Nanobody variants designed against a Dictyostelium glutaredoxin-like protein

The target was the glutaredoxin-like protein YDR286C homolog from Dictyostelium discoideum.

Target sequence: MLTKILNNFKSINIRFFTRPGCSLCQSAKEIIYPAVEEDFPTNRFTIEEIDIDKENNKQYFDKFKNDVPVGMIDQKIIFKHRIDEDKLYYDLETILRQQIKKEKEEKE

Starting nanobody, numbered sequentially along the chain: QLQLVESGGGLVQAGGSMRLSCAASGSSVYVPRGWHRQAPGKQRELVAAISSYGTDYDDSVKGRFTISRDNTKNTVYLQMNSLKVEDTAVYYCARLFLADPSLNYWGQGTQVTVSS

Predicted complex (target, then binder):
């Protein structure tokens, strides 16, 4: 705990592509936010919501308009349409494990 | 607030069977869970783990112990068969952080005593 605070982790950002009036998007929020906030260490993951219907998000609208909700870390899609919770936790655990291993190697 | 409640321990004769239960609240059923044990004068050691990666067992219990989970009850079980005197220990259920085991969260423990 203290070591984590003192080392100033870089958060792993989840881009969460949504649109207004999307019931599947609301269902996905009810899964992804508790997962990130309650089941992983504080500040290891962040969620960036991206409304694809906004004018400055046209590239995302063209890409995801039929696929929302979509969650991505870097260039990897971790879910679309519906969240498979078993797969979500597997992916988040794997990505965090890799990040901590990388942090440990850089510290040495 | 994560809470882990172990139950099912007690006294059993060698060769017997016992099932431990660990009910959780305050976490998803999909987080890694497991059992560790600590015998008198020994270090706490992993017995079994269950996660999205599957199950894993210490070599000393393979074929005798089975870890499983019931997602509807957020409960993890340890079925212990063919018990030996050397299985005598305090058994702790855990929420395991595979990425950083120093963060593991432990229950209070339940005593298992195997008599000859």
């Amino acid at each position: 705990m203290l070591t984590k605070i003192l080392n100033n982790f870089k958060s792993i950002n989840i881009r969460f592509f949504t649109r207004p009036g999307c019931s599947l998007c609301q269902s996905a929020k009810e899964i992804i936010y508790p997962a990130v906030e309650e089941d992983f260490p504080t500040n290891r993951f962040t969620i960036e919501e991206i409304d694809i219907d906004k004018e400055n998000n046209k590239q995302y609208f063209d890409k995801f308009k039929n696929d929302v909700p979509v969650g991505m870390i870097d260039q990897k899609i971790i879910f679309k349409h519906r969240i498979d919770e078993d797969k979500l936790y597997y992916d988040l655990e794997t990505i965090l494990r890799q990040q901590i291993k990388k942090e440990k190697e850089e510290k040495e | 607030q994560l809470q882990l409640v172990e139950s099912g321990g007690g006294l059993v004769q060698a060769g017997g069977s016992m099932r431990l239960s660990c009910a959780a609240s305050g976490s998803s059923v999909y987080v890694p869970r497991g059992w560790h044990r600590q015998a008198p004068g020994k270090q706490r050691e992993l017995v079994a783990a269950i996660s999205s990666y599957g199950t894993d067992y210490d070599d000393s219990v393979k074929g005798r112990f089975t870890i499983s989970r019931d997602n509807t009850k957020n409960t993890v079980y340890l079925q212990m068969n063919s018990l030996k005197v050397e299985d005598t220990a305090v058994y702790y259920c855990a929420r395991l952080f595979l990425a950083d085991p120093s963060l593991n969260y432990w229950g209070q423990g339940t005593q298992v005593t195997v008599s000859s």

All structures and binding outcomes described here were predicted by computation, and none was measured experimentally.

Step 1 made the change Tyr53Arg in CDR2, where the tyrosine had rested on target Tyr90 and hydrogen-bonded to target Thr94. The variant came out ahead in the prediction and became the reference, the design on which further changes were made and judged. Arg53 both lay against Tyr90 and hydrogen-bonded to it, although binder Arg69 lost its salt bridge to target Asp86. A positive charge may have suited this acidic neighborhood.

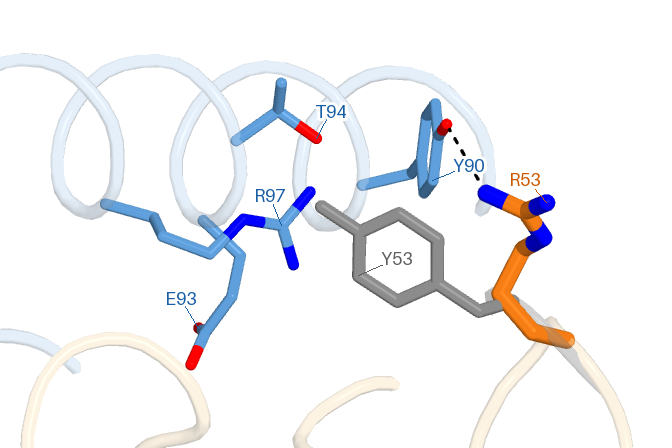
Tyr53Arg beside target Tyr90, Glu93, Thr94 and Arg97, with the old side chain gray, the new one orange and target residues blue. Dashes in these pictures mark polar contacts in a single prediction; some don't hold up in repeat predictions, and the text doesn't count them.

Step 2 tested Leu98Gln in CDR3, at a residue whose backbone hydrogen-bonded to target Glu93. The prediction was essentially unchanged, and the reference stood. Glutamine kept that bond, as expected of a main-chain interaction.

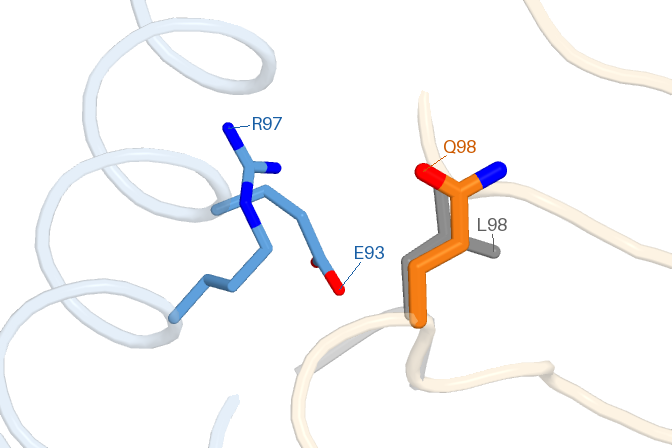
Leu98Gln with target Glu93 and Arg97.

In step 3, Val31Ala shortened a CDR1 side chain that touched target Asp39 and Tyr89. It came out level with the reference and was not retained. Ala31 touched only Tyr89, but Asp39 gained a hydrogen bond from binder Ser27 and a salt bridge from binder Arg95, while binder Ser28 bonded to target Glu85. These polar gains may have offset the lost packing.

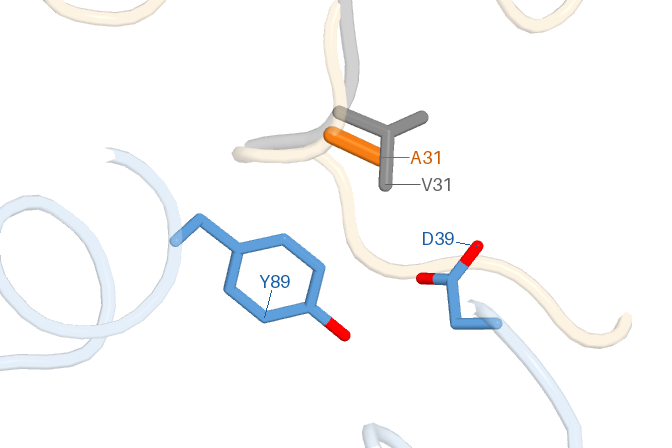
Val31Ala with target Asp39 and Tyr89.

Step 4 combined Val31Ala/Leu98Gln/Ala99Gly. On the target, Asp39 and Tyr89 had contacted the valine, Glu93 the leucine backbone, and Leu96 and Arg97 the alanine. This variant fell far behind in the prediction and was dropped. It could not be placed reliably on the target. Glycine may have loosened CDR3 in this background, but its effect could not be separated from that of the combination.

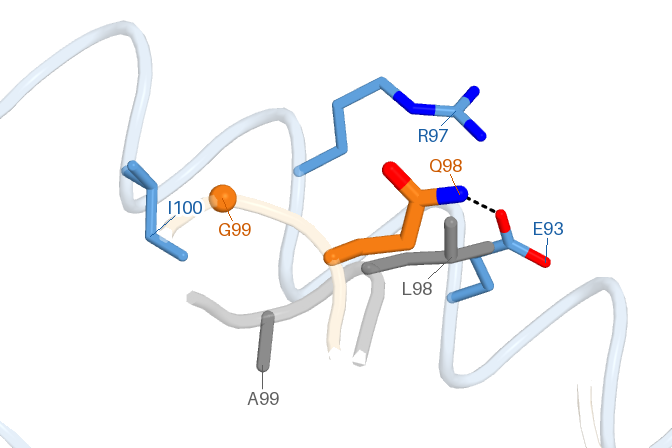
Leu98Gln and Ala99Gly near target Glu93, Arg97 and Ile100, with the old binder superposed on the new pose.

Step 5 introduced Leu98Ile/Ser102Glu in CDR3. Leu98 had its backbone bond to target Glu93, whereas Ser102 had no lasting target contact. The pair came out slightly ahead and was carried forward. Ile98 kept the bond and also packed against Glu93, while Glu102 found no stable partner. The binder's Ala99 backbone now bonded to Glu93 too, and its Arg53 formed a salt bridge with target Asp86. These additions could explain the small gain, although this comparison isolated neither change.

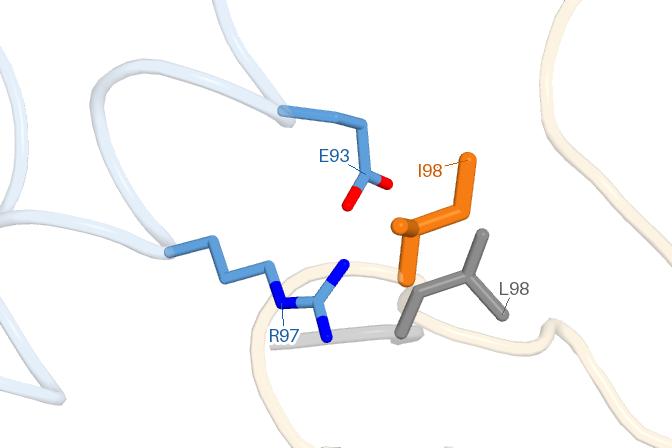
Leu98Ile with target Glu93 and Arg97.

Step 6 applied Val31Ala/Ile98Gln/Ala99Gly. Val31 had touched target Asp39 and Tyr89, both CDR3 residues had engaged target Glu93, and Ala99 had also leaned on target Leu96 and Arg97. The prediction put the variant ahead, making it the reference. Ala31 stayed on Tyr89, Gln98 hydrogen-bonded to Arg97, and the Gly99 backbone bonded to target Lys104, which lost its salt bridge to binder Asp100. The serine hydrogen bonds of step 3 reappeared. This sequence differed from that of step 4 only by Glu102, so that residue apparently made the trio favorable, for reasons the contacts did not reveal.

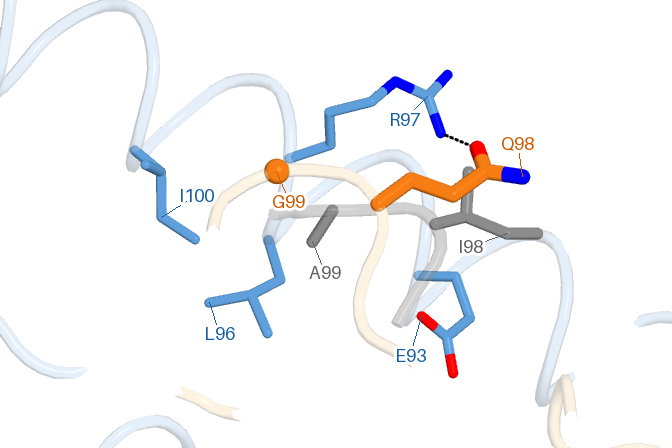
Ala99Gly and Ile98Gln with target Glu93, Leu96, Arg97 and Ile100.

Step 7 examined Asp56Asn/Gln98Leu. Asp56 in CDR2 had no persistent target contact, and Gln98 hydrogen-bonded to target Arg97. The result was a near tie, and neither change was kept. Asn56 remained unengaged, Leu98 only grazed Arg97, and target Asp86 lost polar links to binder Ser52 and Arg53. The contacts did not explain why these losses were tolerated.

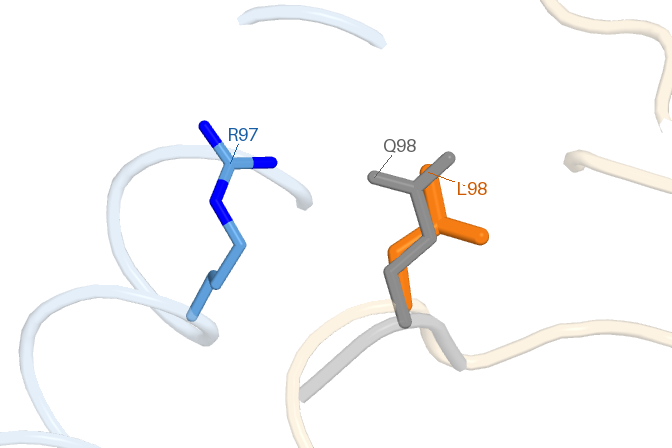
Gln98Leu with target Arg97.

Step 8 altered CDR1 with Val29Pro/Pro32Arg. Val29 had no regular partner on the target, while Pro32 sat against target Glu93. Coming out slightly ahead in the prediction, the variant replaced the reference. Pro29 likewise lacked a partner, and Arg32 hydrogen-bonded to Glu93 through its backbone. Proline has no amide hydrogen to donate, so its replacement plausibly allowed this bond, though stiffening of the loop by Pro29 may also have contributed.

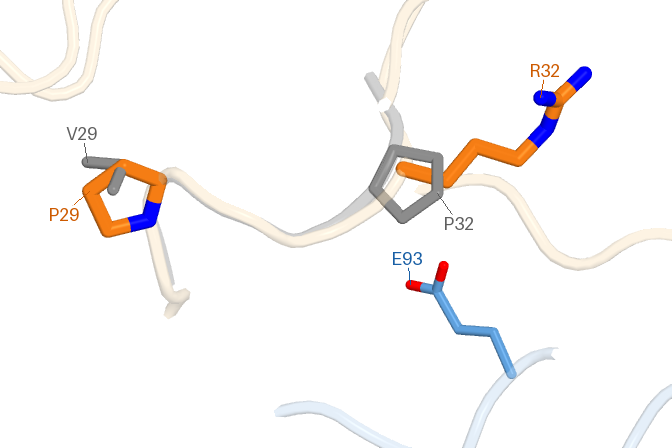
Pro32Arg and Val29Pro with target Glu93.

In step 9, Gln98Gly removed a side chain that lay against target Arg97. The variant came out neither ahead nor behind, so Gln98 stayed. Glycine made only glancing contact with target Arg97 and Ile100. Binder Glu102 gained a salt bridge to target Lys4, and binder Ser52 lost its bond to target Asp86. The side chain at position 98 appeared dispensable here.

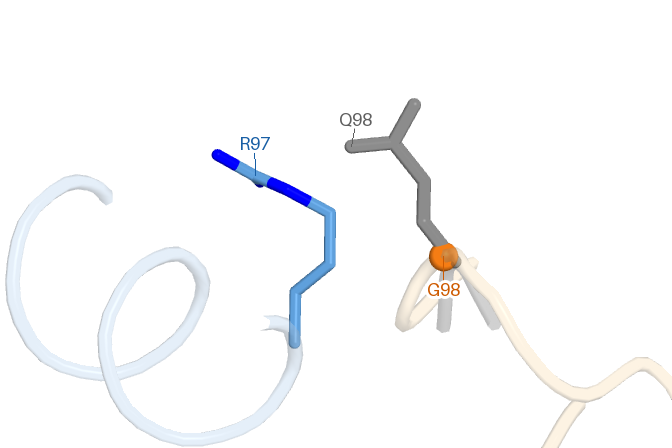
Gln98Gly with target Arg97.

Step 10 tested Tyr30Asn in CDR1, where the ring lay across target Glu85, Asp86 and Tyr89. The prediction placed it far behind, and it was discarded. No dependable binding arrangement emerged. Asparagine, small and polar, probably could not replace the broad surface that tyrosine presented to this helix.

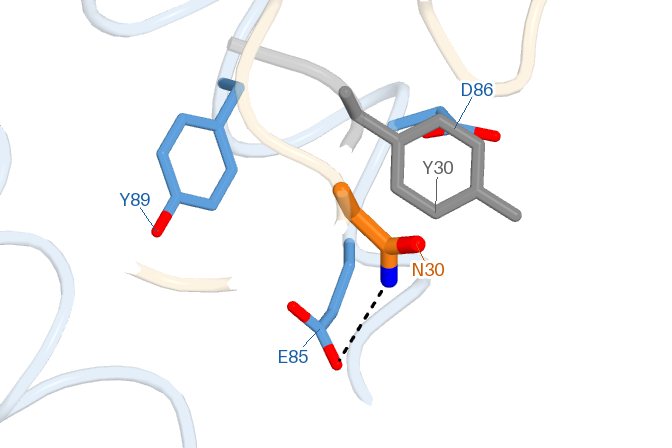
Tyr30Asn with target Glu85, Asp86 and Tyr89.

Step 11 made Leu96Ile in the binder's CDR3, at a position without sustained target contact. It edged slightly ahead and was adopted. Ile96 did not engage the target either, but binder Gln98 regained its hydrogen bond to target Arg97. The β-branched side chain may have acted indirectly by shaping the loop.

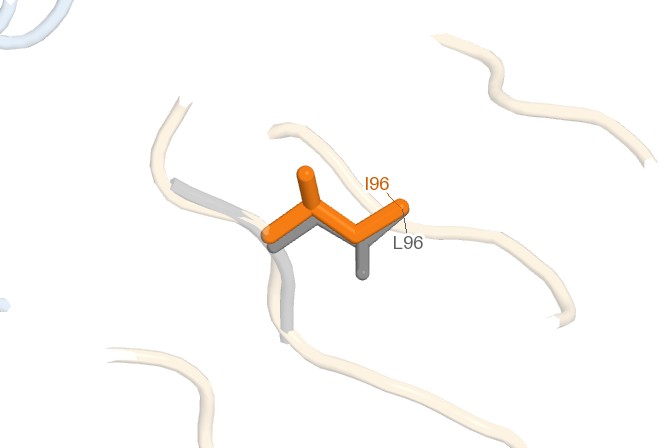
Leu96Ile in the binder, with no target residue near enough to draw.

Step 12 paired Arg53Met/Gly99Tyr. Arg53 had rested on target Tyr90, and the Gly99 backbone had bonded to target Lys104. The variant came out about even and was not carried forward. In a shifted pose, Met53 touched target Tyr90, Glu93 and Arg97, while Tyr99 covered target Leu96, Arg97 and Ile100 and hydrogen-bonded to the arginine. Binder Arg32 and Arg95 lost hydrogen bonds to target Glu93 and Asp39, respectively, perhaps cancelling the benefit of broader packing.

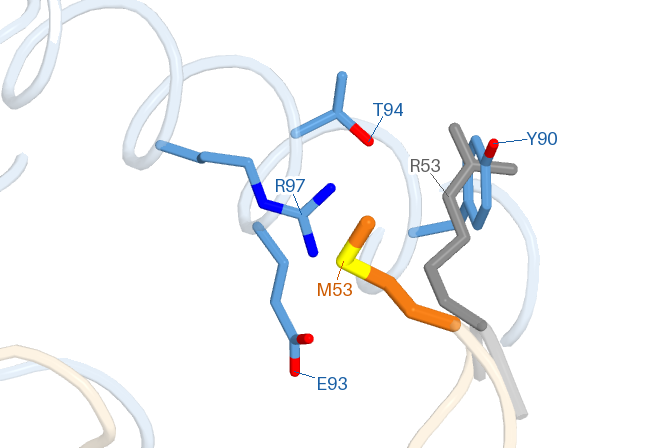
Arg53Met near target Tyr90, Glu93, Thr94 and Arg97, with the old binder superposed on the new pose.

Step 13 comprised Arg32Pro/Gln98Gly/Asn104Asp. The Arg32 backbone had bonded to target Glu93, Gln98 had packed and hydrogen-bonded with target Arg97, and binder Asn104 had no consistent contact. The set came out behind in the prediction and was rejected. The pose moved, with Pro32 against target Phe40 and Glu93, the Gly98 backbone bonded to target Lys104, and Asp104 unengaged. Binder Arg95 lost its salt bridges to target Asp39 and Glu93 and its bond to the Asp39 backbone. That loss was a likely cause, but could not be assigned to any one change.

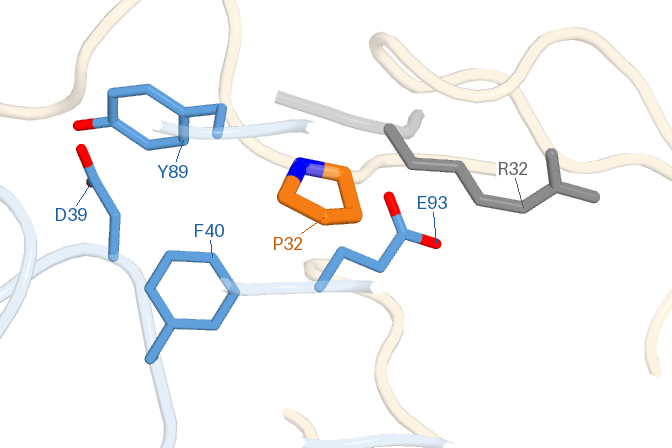
Arg32Pro with target Asp39, Phe40, Tyr89 and Glu93.

Step 14 introduced Tyr30Asn/Ala31Trp. Both old residues had touched target Tyr89, and Tyr30 had also reached target Glu85 and Asp86. The variant came out far behind, leaving the reference in place. Its position on the target was too uncertain to assign contacts. Tyr30Asn alone had done similar harm, so tryptophan evidently failed to compensate, and its own effect remained unknown.

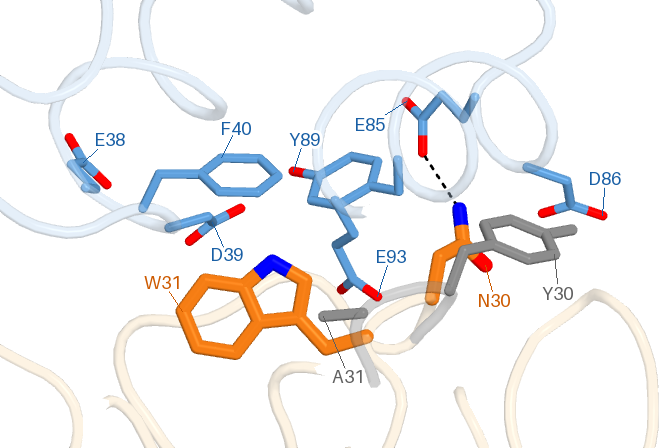
Ala31Trp and Tyr30Asn with surrounding target residues, including Asp39, Glu85, Asp86 and Tyr89.

Step 15 tested Arg53Tyr, restoring the starting residue where arginine lay on target Tyr90. The prediction barely moved, and Arg53 was retained. Tyrosine also packed against Tyr90, while binder Ser52 and Gln98 lost hydrogen bonds to target Asp86 and Arg97, respectively. The advantage of arginine in step 1 therefore seemed to depend on the surrounding sequence.

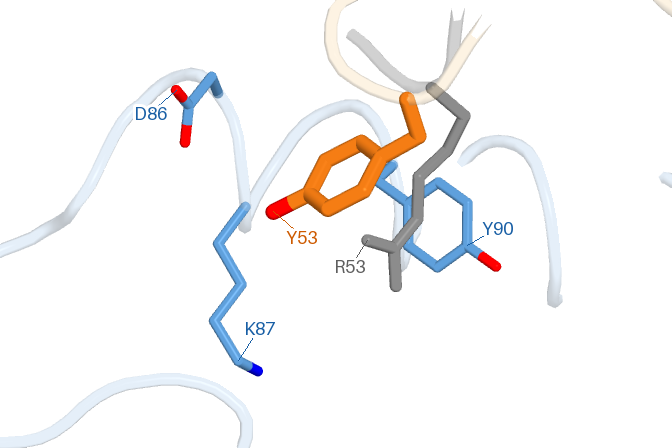
Arg53Tyr with target Asp86, Lys87 and Tyr90.

The best design was the reference from step 11, which came out far ahead of the start in the prediction. It carried Val29Pro/Val31Ala/Pro32Arg/Tyr53Arg/Leu96Ile/Leu98Gln/Ala99Gly/Ser102Glu, and its interface was modelled with confidence.

Final sequence: QLQLVESGGGLVQAGGSMRLSCAASGSSPYARRGWHRQAPGKQRELVAAISSRGTDYDDSVKGRFTISRDNTKNTVYLQMNSLKVEDTAVYYCARIFQGDPELNYWGQGTQVTVSS

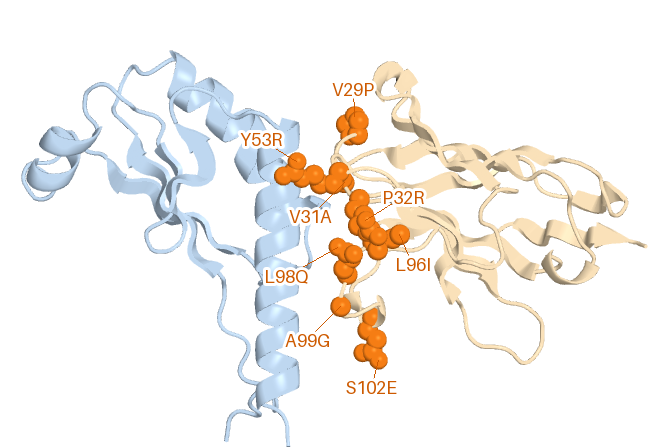
The whole final complex, with the target pale blue, the binder pale orange and side chains differing from the start as orange spheres.

Overall, the predictions favored a binder with an aromatic Tyr30 against target Glu85, Asp86 and Tyr89, and a positive Arg95 bridging target Asp39 and Glu93. The target's acidic groups also took hydrogen bonds from binder Ser27, Ser28, Ser52 and the backbone of Arg32. Hydrophobic Phe97 and Leu103 of the binder covered target Phe40, Pro41, Leu96 and Ile100, although, like Arg95 and these serines, they were never varied. Binder position 53 accepted different large side chains on target Tyr90, and position 98 was permissive. Small residues at 31 and 99, together with Gln98, were favored only with Glu102 present, and Ile96 helped slightly without steady contact of its own. The predictions argued against replacing Tyr30 with a small polar residue such as asparagine, and against combinations that drew Arg95 away from its acidic partners.